# Changing a nanobody against a PadR family regulator

The target was a PadR family transcriptional regulator from a Candidatus Bathyarchaeota archaeon. Its site combined helix, strand and loop, with nonpolar side chains lying among charged ones. The binder was a 114-residue nanobody, numbered here sequentially along its chain, as is the target. All structures and shifts in binding described below were predicted by computation, and none was measured.

Target sequence: MDLLILVEISRTPLISGYDIIVAFQRKFNLFISPGTVYSTLYRLERDGLIRGEERKRKRVYILTSKGEEFVRRISILQENFNFILSKILVKAR

Starting nanobody: QVQLVETGGGLVQPGGSLRLSCTASGFSISGAASTWYRQAPGKQRELVAVILGLSGVTNYTDSVRGRFTISRDNTKNMVYLQMNSLKPEDTAVYYCNVEGADSWGQGTQVTVSS

At the start, the nanobody's second complementarity-determining loop (CDR2) ran from the target's Pro13 and Leu14, past Ile62, to Glu68 on a helix. From CDR3, Glu99 met target Thr64 and Ser65. Thr35 of CDR1 and the framework residues Tyr37 and Thr61 hydrogen-bonded to a target strand bearing Arg51, Glu53 and Arg55. Every changed residue below belongs to the nanobody.

## Round 1

Changing Ser34 to Ala in CDR1 and Leu52 to Met in CDR2 was predicted to strengthen binding. Leu52 had packed against target Ser10, Pro13 and Glu68. Methionine gave up Ser10 but added Ile62 and Leu63, suggesting that its longer, flexible chain reached further into this nonpolar patch. Residue 34 had no consistent contact in either form, and the nanobody's Thr35 lost its hydrogen bond to Arg51. Both changes were kept, though their contributions could not be separated.

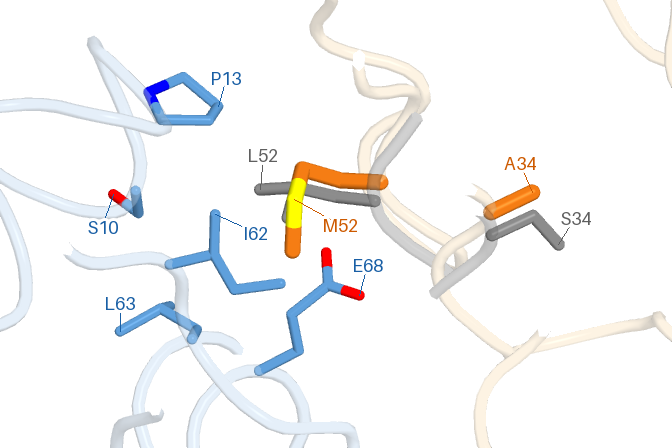
Leu52 to Met and Ser34 to Ala with target Ser10, Pro13, Ile62, Leu63 and Glu68; old side chains are gray, new ones orange and target residues blue. Only one of the repeated predictions is pictured each time, with dashes for its possible hydrogen bonds; some don't hold up in repeat predictions, and the text doesn't count them.

## Round 2

Gly53 to Asn, Leu54 to Arg and Val57 to Thr in CDR2, with Glu99 to Arg in CDR3, made a far poorer predicted binder and were discarded. No reliable bound arrangement emerged. Originally, the backbones of residues 53 and 54 bonded to target Glu68, Val57 rested on Pro13, and Glu99 bonded to Ser65. Arginine cannot accept hydrogen bonds as glutamate does, which was one of several possible causes.

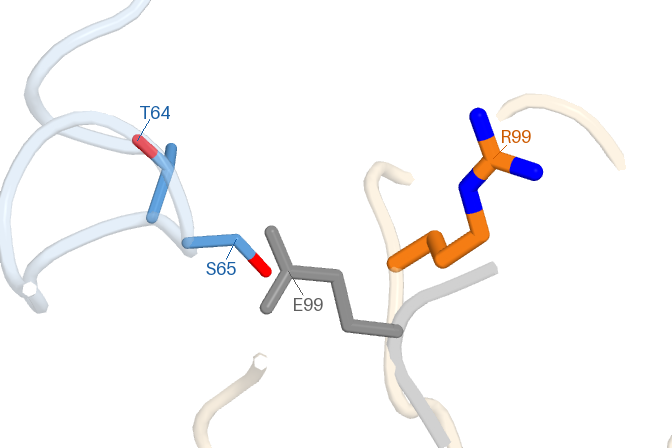
Glu99 to Arg beside target Thr64 and Ser65.

## Round 3

With Gly31 to Met in CDR1, and Met52 to Arg, Gly53 to Pro and Leu54 to Tyr in CDR2, predicted affinity fell sharply. The variant could not be placed with confidence and was dropped. Arginine would bring a charge to the nonpolar patch Met52 had covered, while proline lacks the backbone NH with which Gly53 presumably bonded to target Glu68. Either might have been enough.

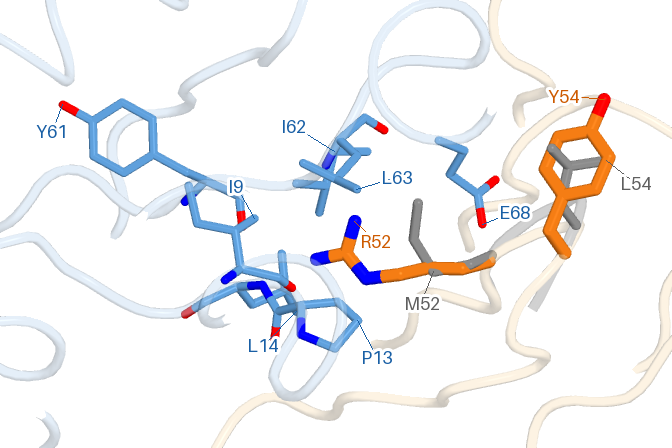
Leu54 to Tyr and Met52 to Arg, laid onto the earlier design's pose, with target Pro13, Leu14, Ile62, Leu63 and Glu68.

## Round 4

Leu54 to Tyr in CDR2 and Glu99 to His in CDR3 were predicted to destabilize the complex greatly, and neither was retained. The binding position again became uncertain. A bulky ring may have fitted poorly where leucine lay against target Glu68, or histidine may have failed to replace glutamate's hydrogen bonds to Ser65.

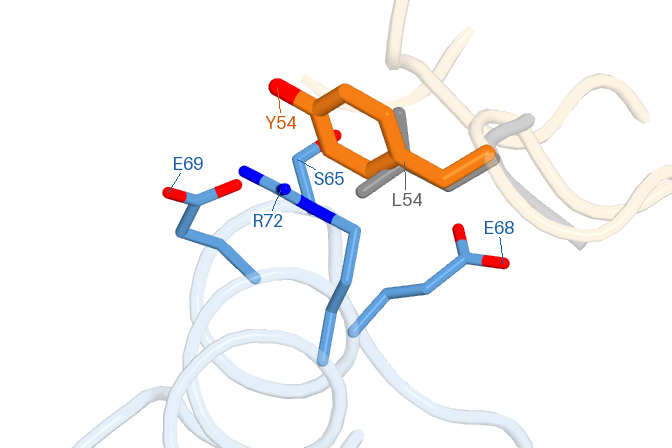
Leu54 to Tyr near target Ser65, Glu68, Glu69 and Arg72.

## Round 5

Thr58 to Val in CDR2 left predicted binding about the same. Threonine had only grazed target Pro13, and the similarly shaped valine made no lasting contact, so the hydroxyl appeared to matter little. Threonine stayed.

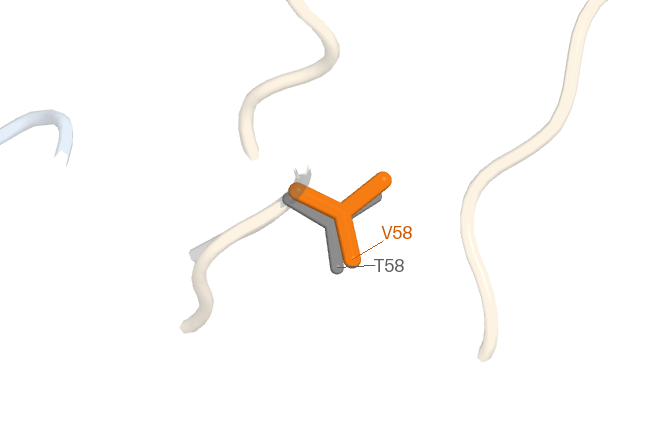
Thr58 to Val, with no target residue close enough to be drawn.

## Round 6

Gly31 to Asn in CDR1 and Leu54 to Thr in CDR2 were predicted to diminish binding and were set aside. Residue 31 still brushed target Ser65 and Glu68, and Thr54 preserved both the backbone bond and the packing against Glu68. The contacts therefore did not explain the loss.

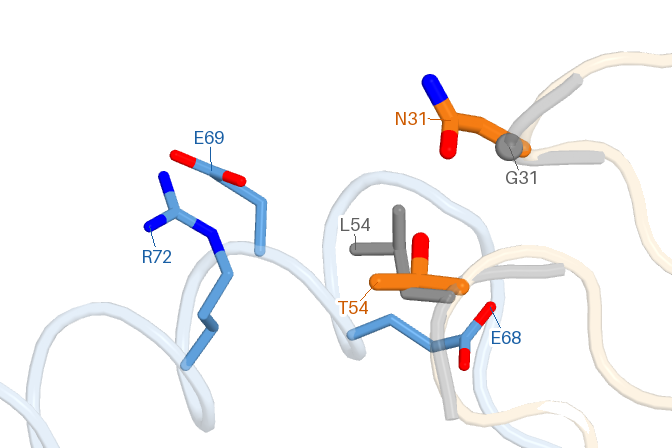
Leu54 to Thr and Gly31 to Asn with target Glu68, Glu69 and Arg72.

## Round 7

Ala33 to Pro in CDR1 was predicted to boost binding greatly, and it joined the best design so far. Alanine had scarcely reached target Ile62, whereas proline packed against Ile62, Thr64 and Ser65. Its ring probably filled spare room at the interface and, by restricting the backbone, may also have steadied the loop. Because this change came alone, the gain could be assigned to it.

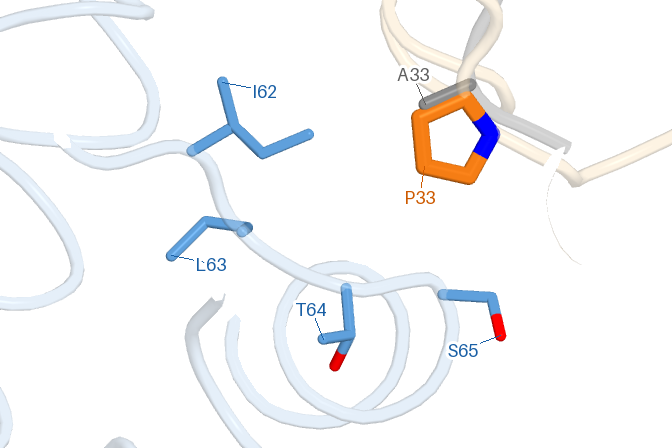
Ala33 to Pro with target Ile62, Leu63, Thr64 and Ser65.

## Round 8

Predicted affinity fell steeply with Gly31 to Arg and Thr35 to Ser in CDR1, plus Met52 to Ile and Leu54 to Phe in CDR2. The variant lacked a dependable bound position and was rejected. Residues 31 and 35 had touched the target only lightly, while Met52 sat in the nonpolar patch and Leu54 now lay against Glu68 and Glu69. Branched isoleucine or aromatic phenylalanine may have been the wrong shape, although neither was tested alone.

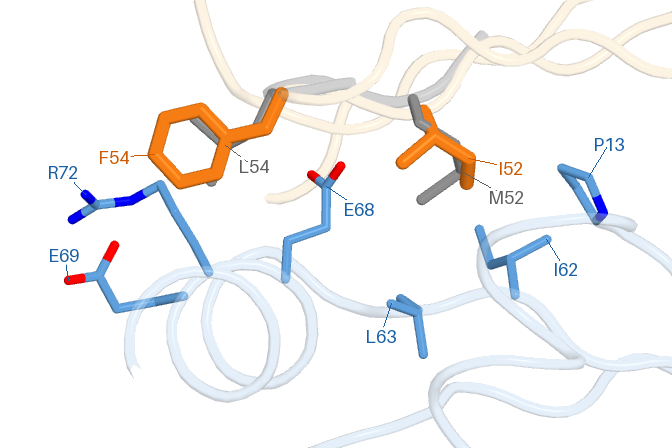
Met52 to Ile and Leu54 to Phe with target Pro13, Ile62, Leu63, Glu68, Glu69 and Arg72.

## Round 9

Asn59 to Met in CDR2 was predicted to weaken binding. Asparagine had both packed on target Pro13 and hydrogen-bonded to its backbone. Methionine spread across Thr12, Pro13 and Leu14 but could not make that bond. The wider packing apparently did not repay the lost polar interaction, and Asn59 remained.

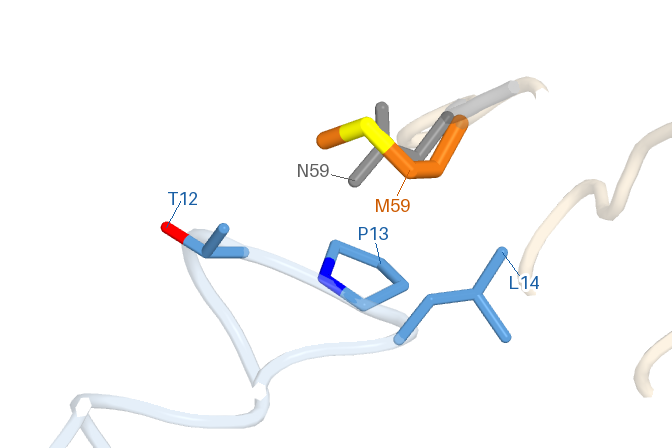
Asn59 to Met with target Thr12, Pro13 and Leu14.

## Round 10

Pro33 to Ala and Ala34 to Ser in CDR1, with Met52 to Leu and Val57 to Ala in CDR2, gave a much poorer predicted binder that was not pursued. No trustworthy complex was modelled. These changes undid the earlier gains, recreating the starting nanobody except at residue 57. Since that nanobody did have a defined interface, valine's packing on target Pro13 may also have mattered.

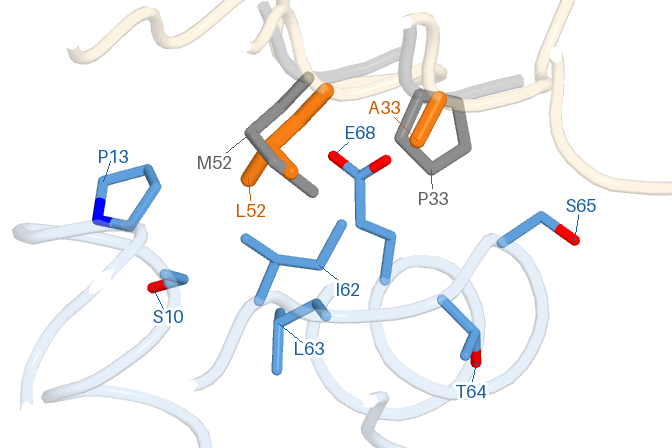
Met52 to Leu and Pro33 to Ala with target Ser10, Pro13, Ile62, Leu63, Thr64, Ser65 and Glu68.

## Round 11

Gly31 to Ala in CDR1 and Asn59 to Val in CDR2 were predicted to destabilize the complex severely and were abandoned. Ala31 kept glycine's faint contacts. Val59 packed on target Pro13 and Leu14 but, like methionine, lacked the bond to the Pro13 backbone. The nanobody's Pro33 also lost its packing on Ile62, so the disturbance seemed to extend beyond one bond.

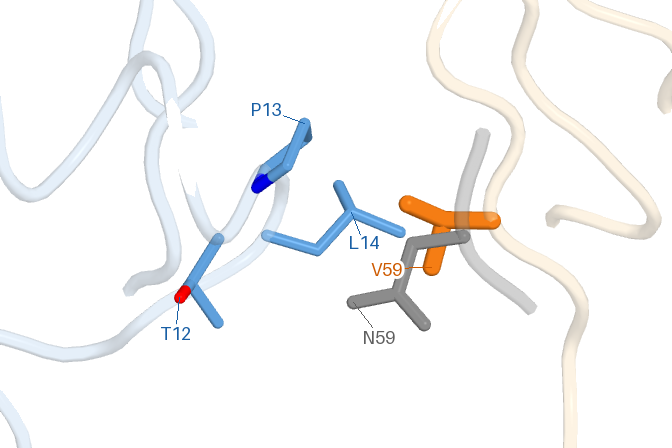
Asn59 to Val with target Thr12, Pro13 and Leu14.

## Round 12

When Gly31 to Gln and Thr35 to Ile were combined in CDR1, predicted affinity fell, and both were dropped. Gln31 skimmed target Ser65 but no longer Glu68, while Ile35 added only glancing contacts with Glu53 and Ile62 to the one with Arg51. The nanobody's Val50 gained packing on Pro13, but Pro33 again lost Ile62. The larger side chains may have nudged CDR1 out of place.

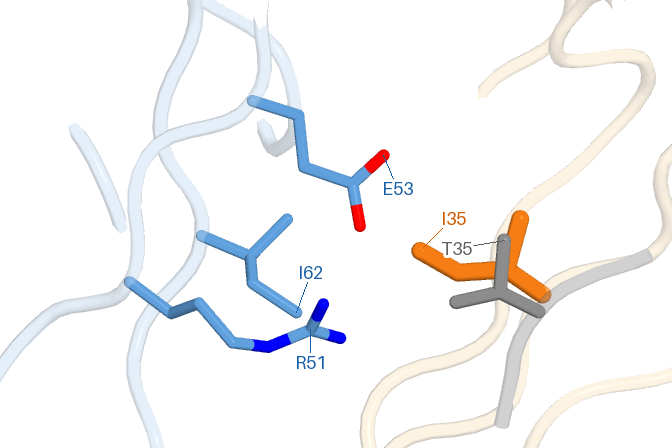
Thr35 to Ile with target Arg51, Glu53 and Ile62.

## Round 13

Gly53 to Ala in CDR2 was predicted to diminish binding, so glycine stayed. The backbone bond to target Glu68 survived, leaving no explanation in the contacts. Glycine permits backbone angles that other residues resist, and even a methyl group may have strained this loop.

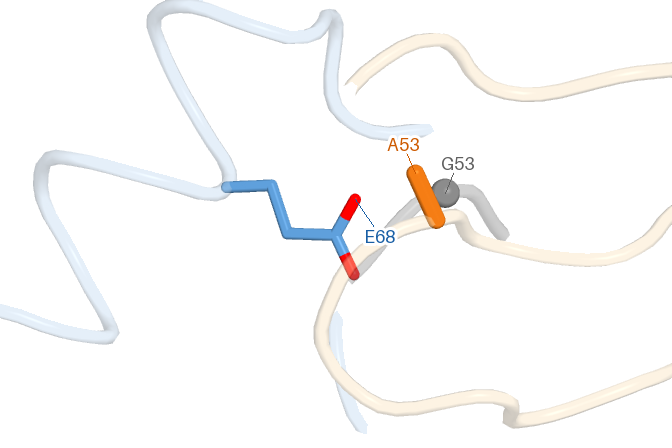
Gly53 to Ala beside target Glu68.

## Round 14

Thr35 to Asp in CDR1, with Gly53 to His, Leu54 to Asn and Asn59 to Met in CDR2, was predicted to weaken binding drastically. The variant found no convincing position and was discarded. Aspartate might have paired with nearby target Arg51, but the set also disturbed the residues gripping Glu68 and removed the side chain bonded to Pro13. Replacing either Gly53 or Asn59 alone had already been unfavorable.

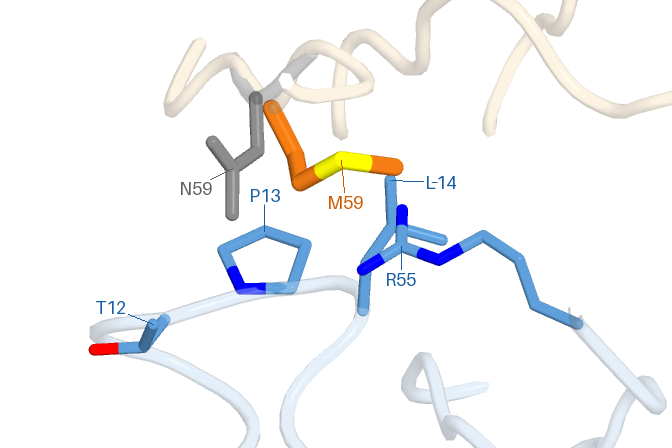
Asn59 to Met, laid onto the earlier design's pose, with target Thr12, Pro13, Leu14 and Arg55.

## Round 15

Ala32 to Lys in CDR1, with Met52 to Leu, Ser55 to Thr and Val57 to Ile in CDR2, left predicted affinity essentially unchanged and was not adopted. Lys32 newly brushed target Ser65, and Ile57 still covered Pro13. Leu52 traded Ile62 and Leu63 for Ser10, while Thr55 kept serine's backbone bond to Glu68 but not its side-chain bond. Pro33 also lost target Ile62, and Leu54 lost Glu69. These losses were either tolerable or offset in ways the contacts did not reveal.

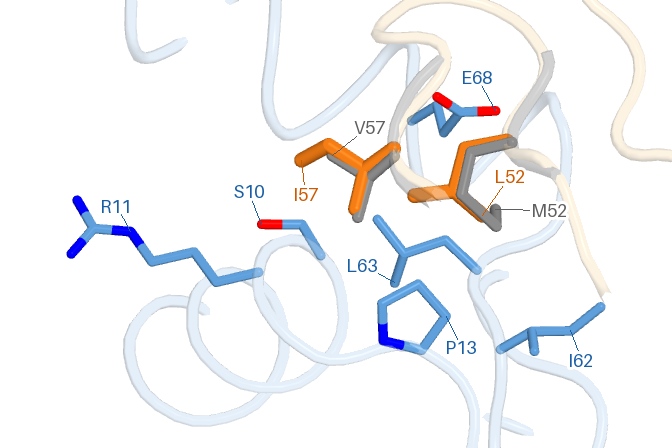
Met52 to Leu and Val57 to Ile with target Ser10, Arg11, Pro13, Ile62, Leu63 and Glu68.

## Round 16

Ser30 to Arg and Ala32 to Lys in CDR1, Gly56 to Leu in CDR2 and Asp102 to Ser in CDR3 were predicted to stabilize the complex, and all were kept. None of these positions contacted the target consistently before or after, and Pro33 lost its packing on Thr64, so contacts did not account for the gain. Added positive charge or altered loop conformations might have contributed.

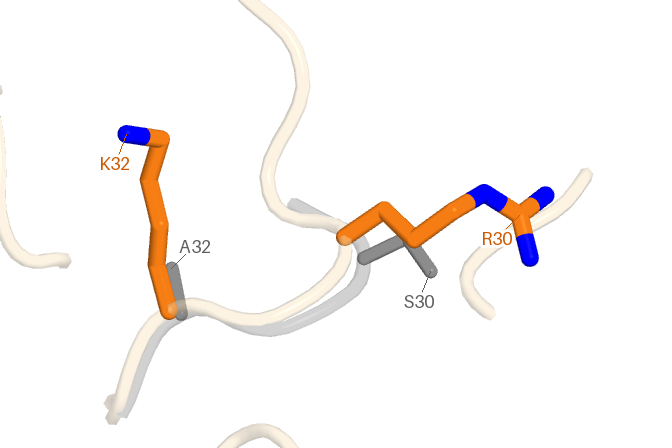
Ala32 to Lys and Ser30 to Arg, with no target residue close enough to be drawn.

## The best design

The best design carried the changes from rounds 1, 7 and 16. It was a far better predicted binder than the starting nanobody, and its interface was modelled with confidence.

Final nanobody: QVQLVETGGGLVQPGGSLRLSCTASGFSIRGKPATWYRQAPGKQRELVAVIMGLSLVTNYTDSVRGRFTISRDNTKNMVYLQMNSLKPEDTAVYYCNVEGASSWGQGTQVTVSS

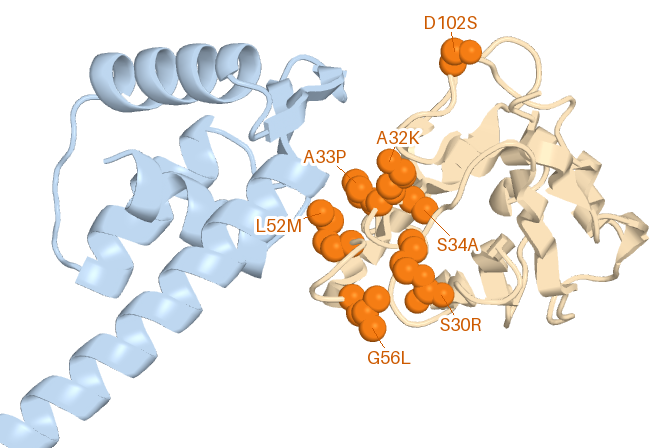
The final complex, with the target pale blue, the nanobody pale orange and the side chains that differ from the start as orange spheres.

## What this target wants

The predictions favored nonpolar packing across the target's Pro13, Leu14 and Ile62. Proline at nanobody position 33, against Ile62 and Ser65, gave the clearest gain. Methionine at 52 and valine at 57 covered the adjoining surface, although leucine and isoleucine there were tolerated within one combination. Leu47 and Val50 completed the patch.

Around it, the predictions favored keeping the polar anchors. Nanobody Gly53, Leu54 and Ser55 offered their backbones to target Glu68, Asn59 bonded to the Pro13 backbone, and Glu99 bonded to Ser65. Tyr37 and Thr61 bonded to target Glu53 and Arg55, but were never varied.

The predictions argued most directly against adding a side chain at 53 or trading Asn59 for a nonpolar residue. Every variant replacing Gly31, Thr35, Leu54 or Glu99 also fared worse, though always alongside other changes. Overall, they favored filling spare room while preserving the hydrogen bonds already in place.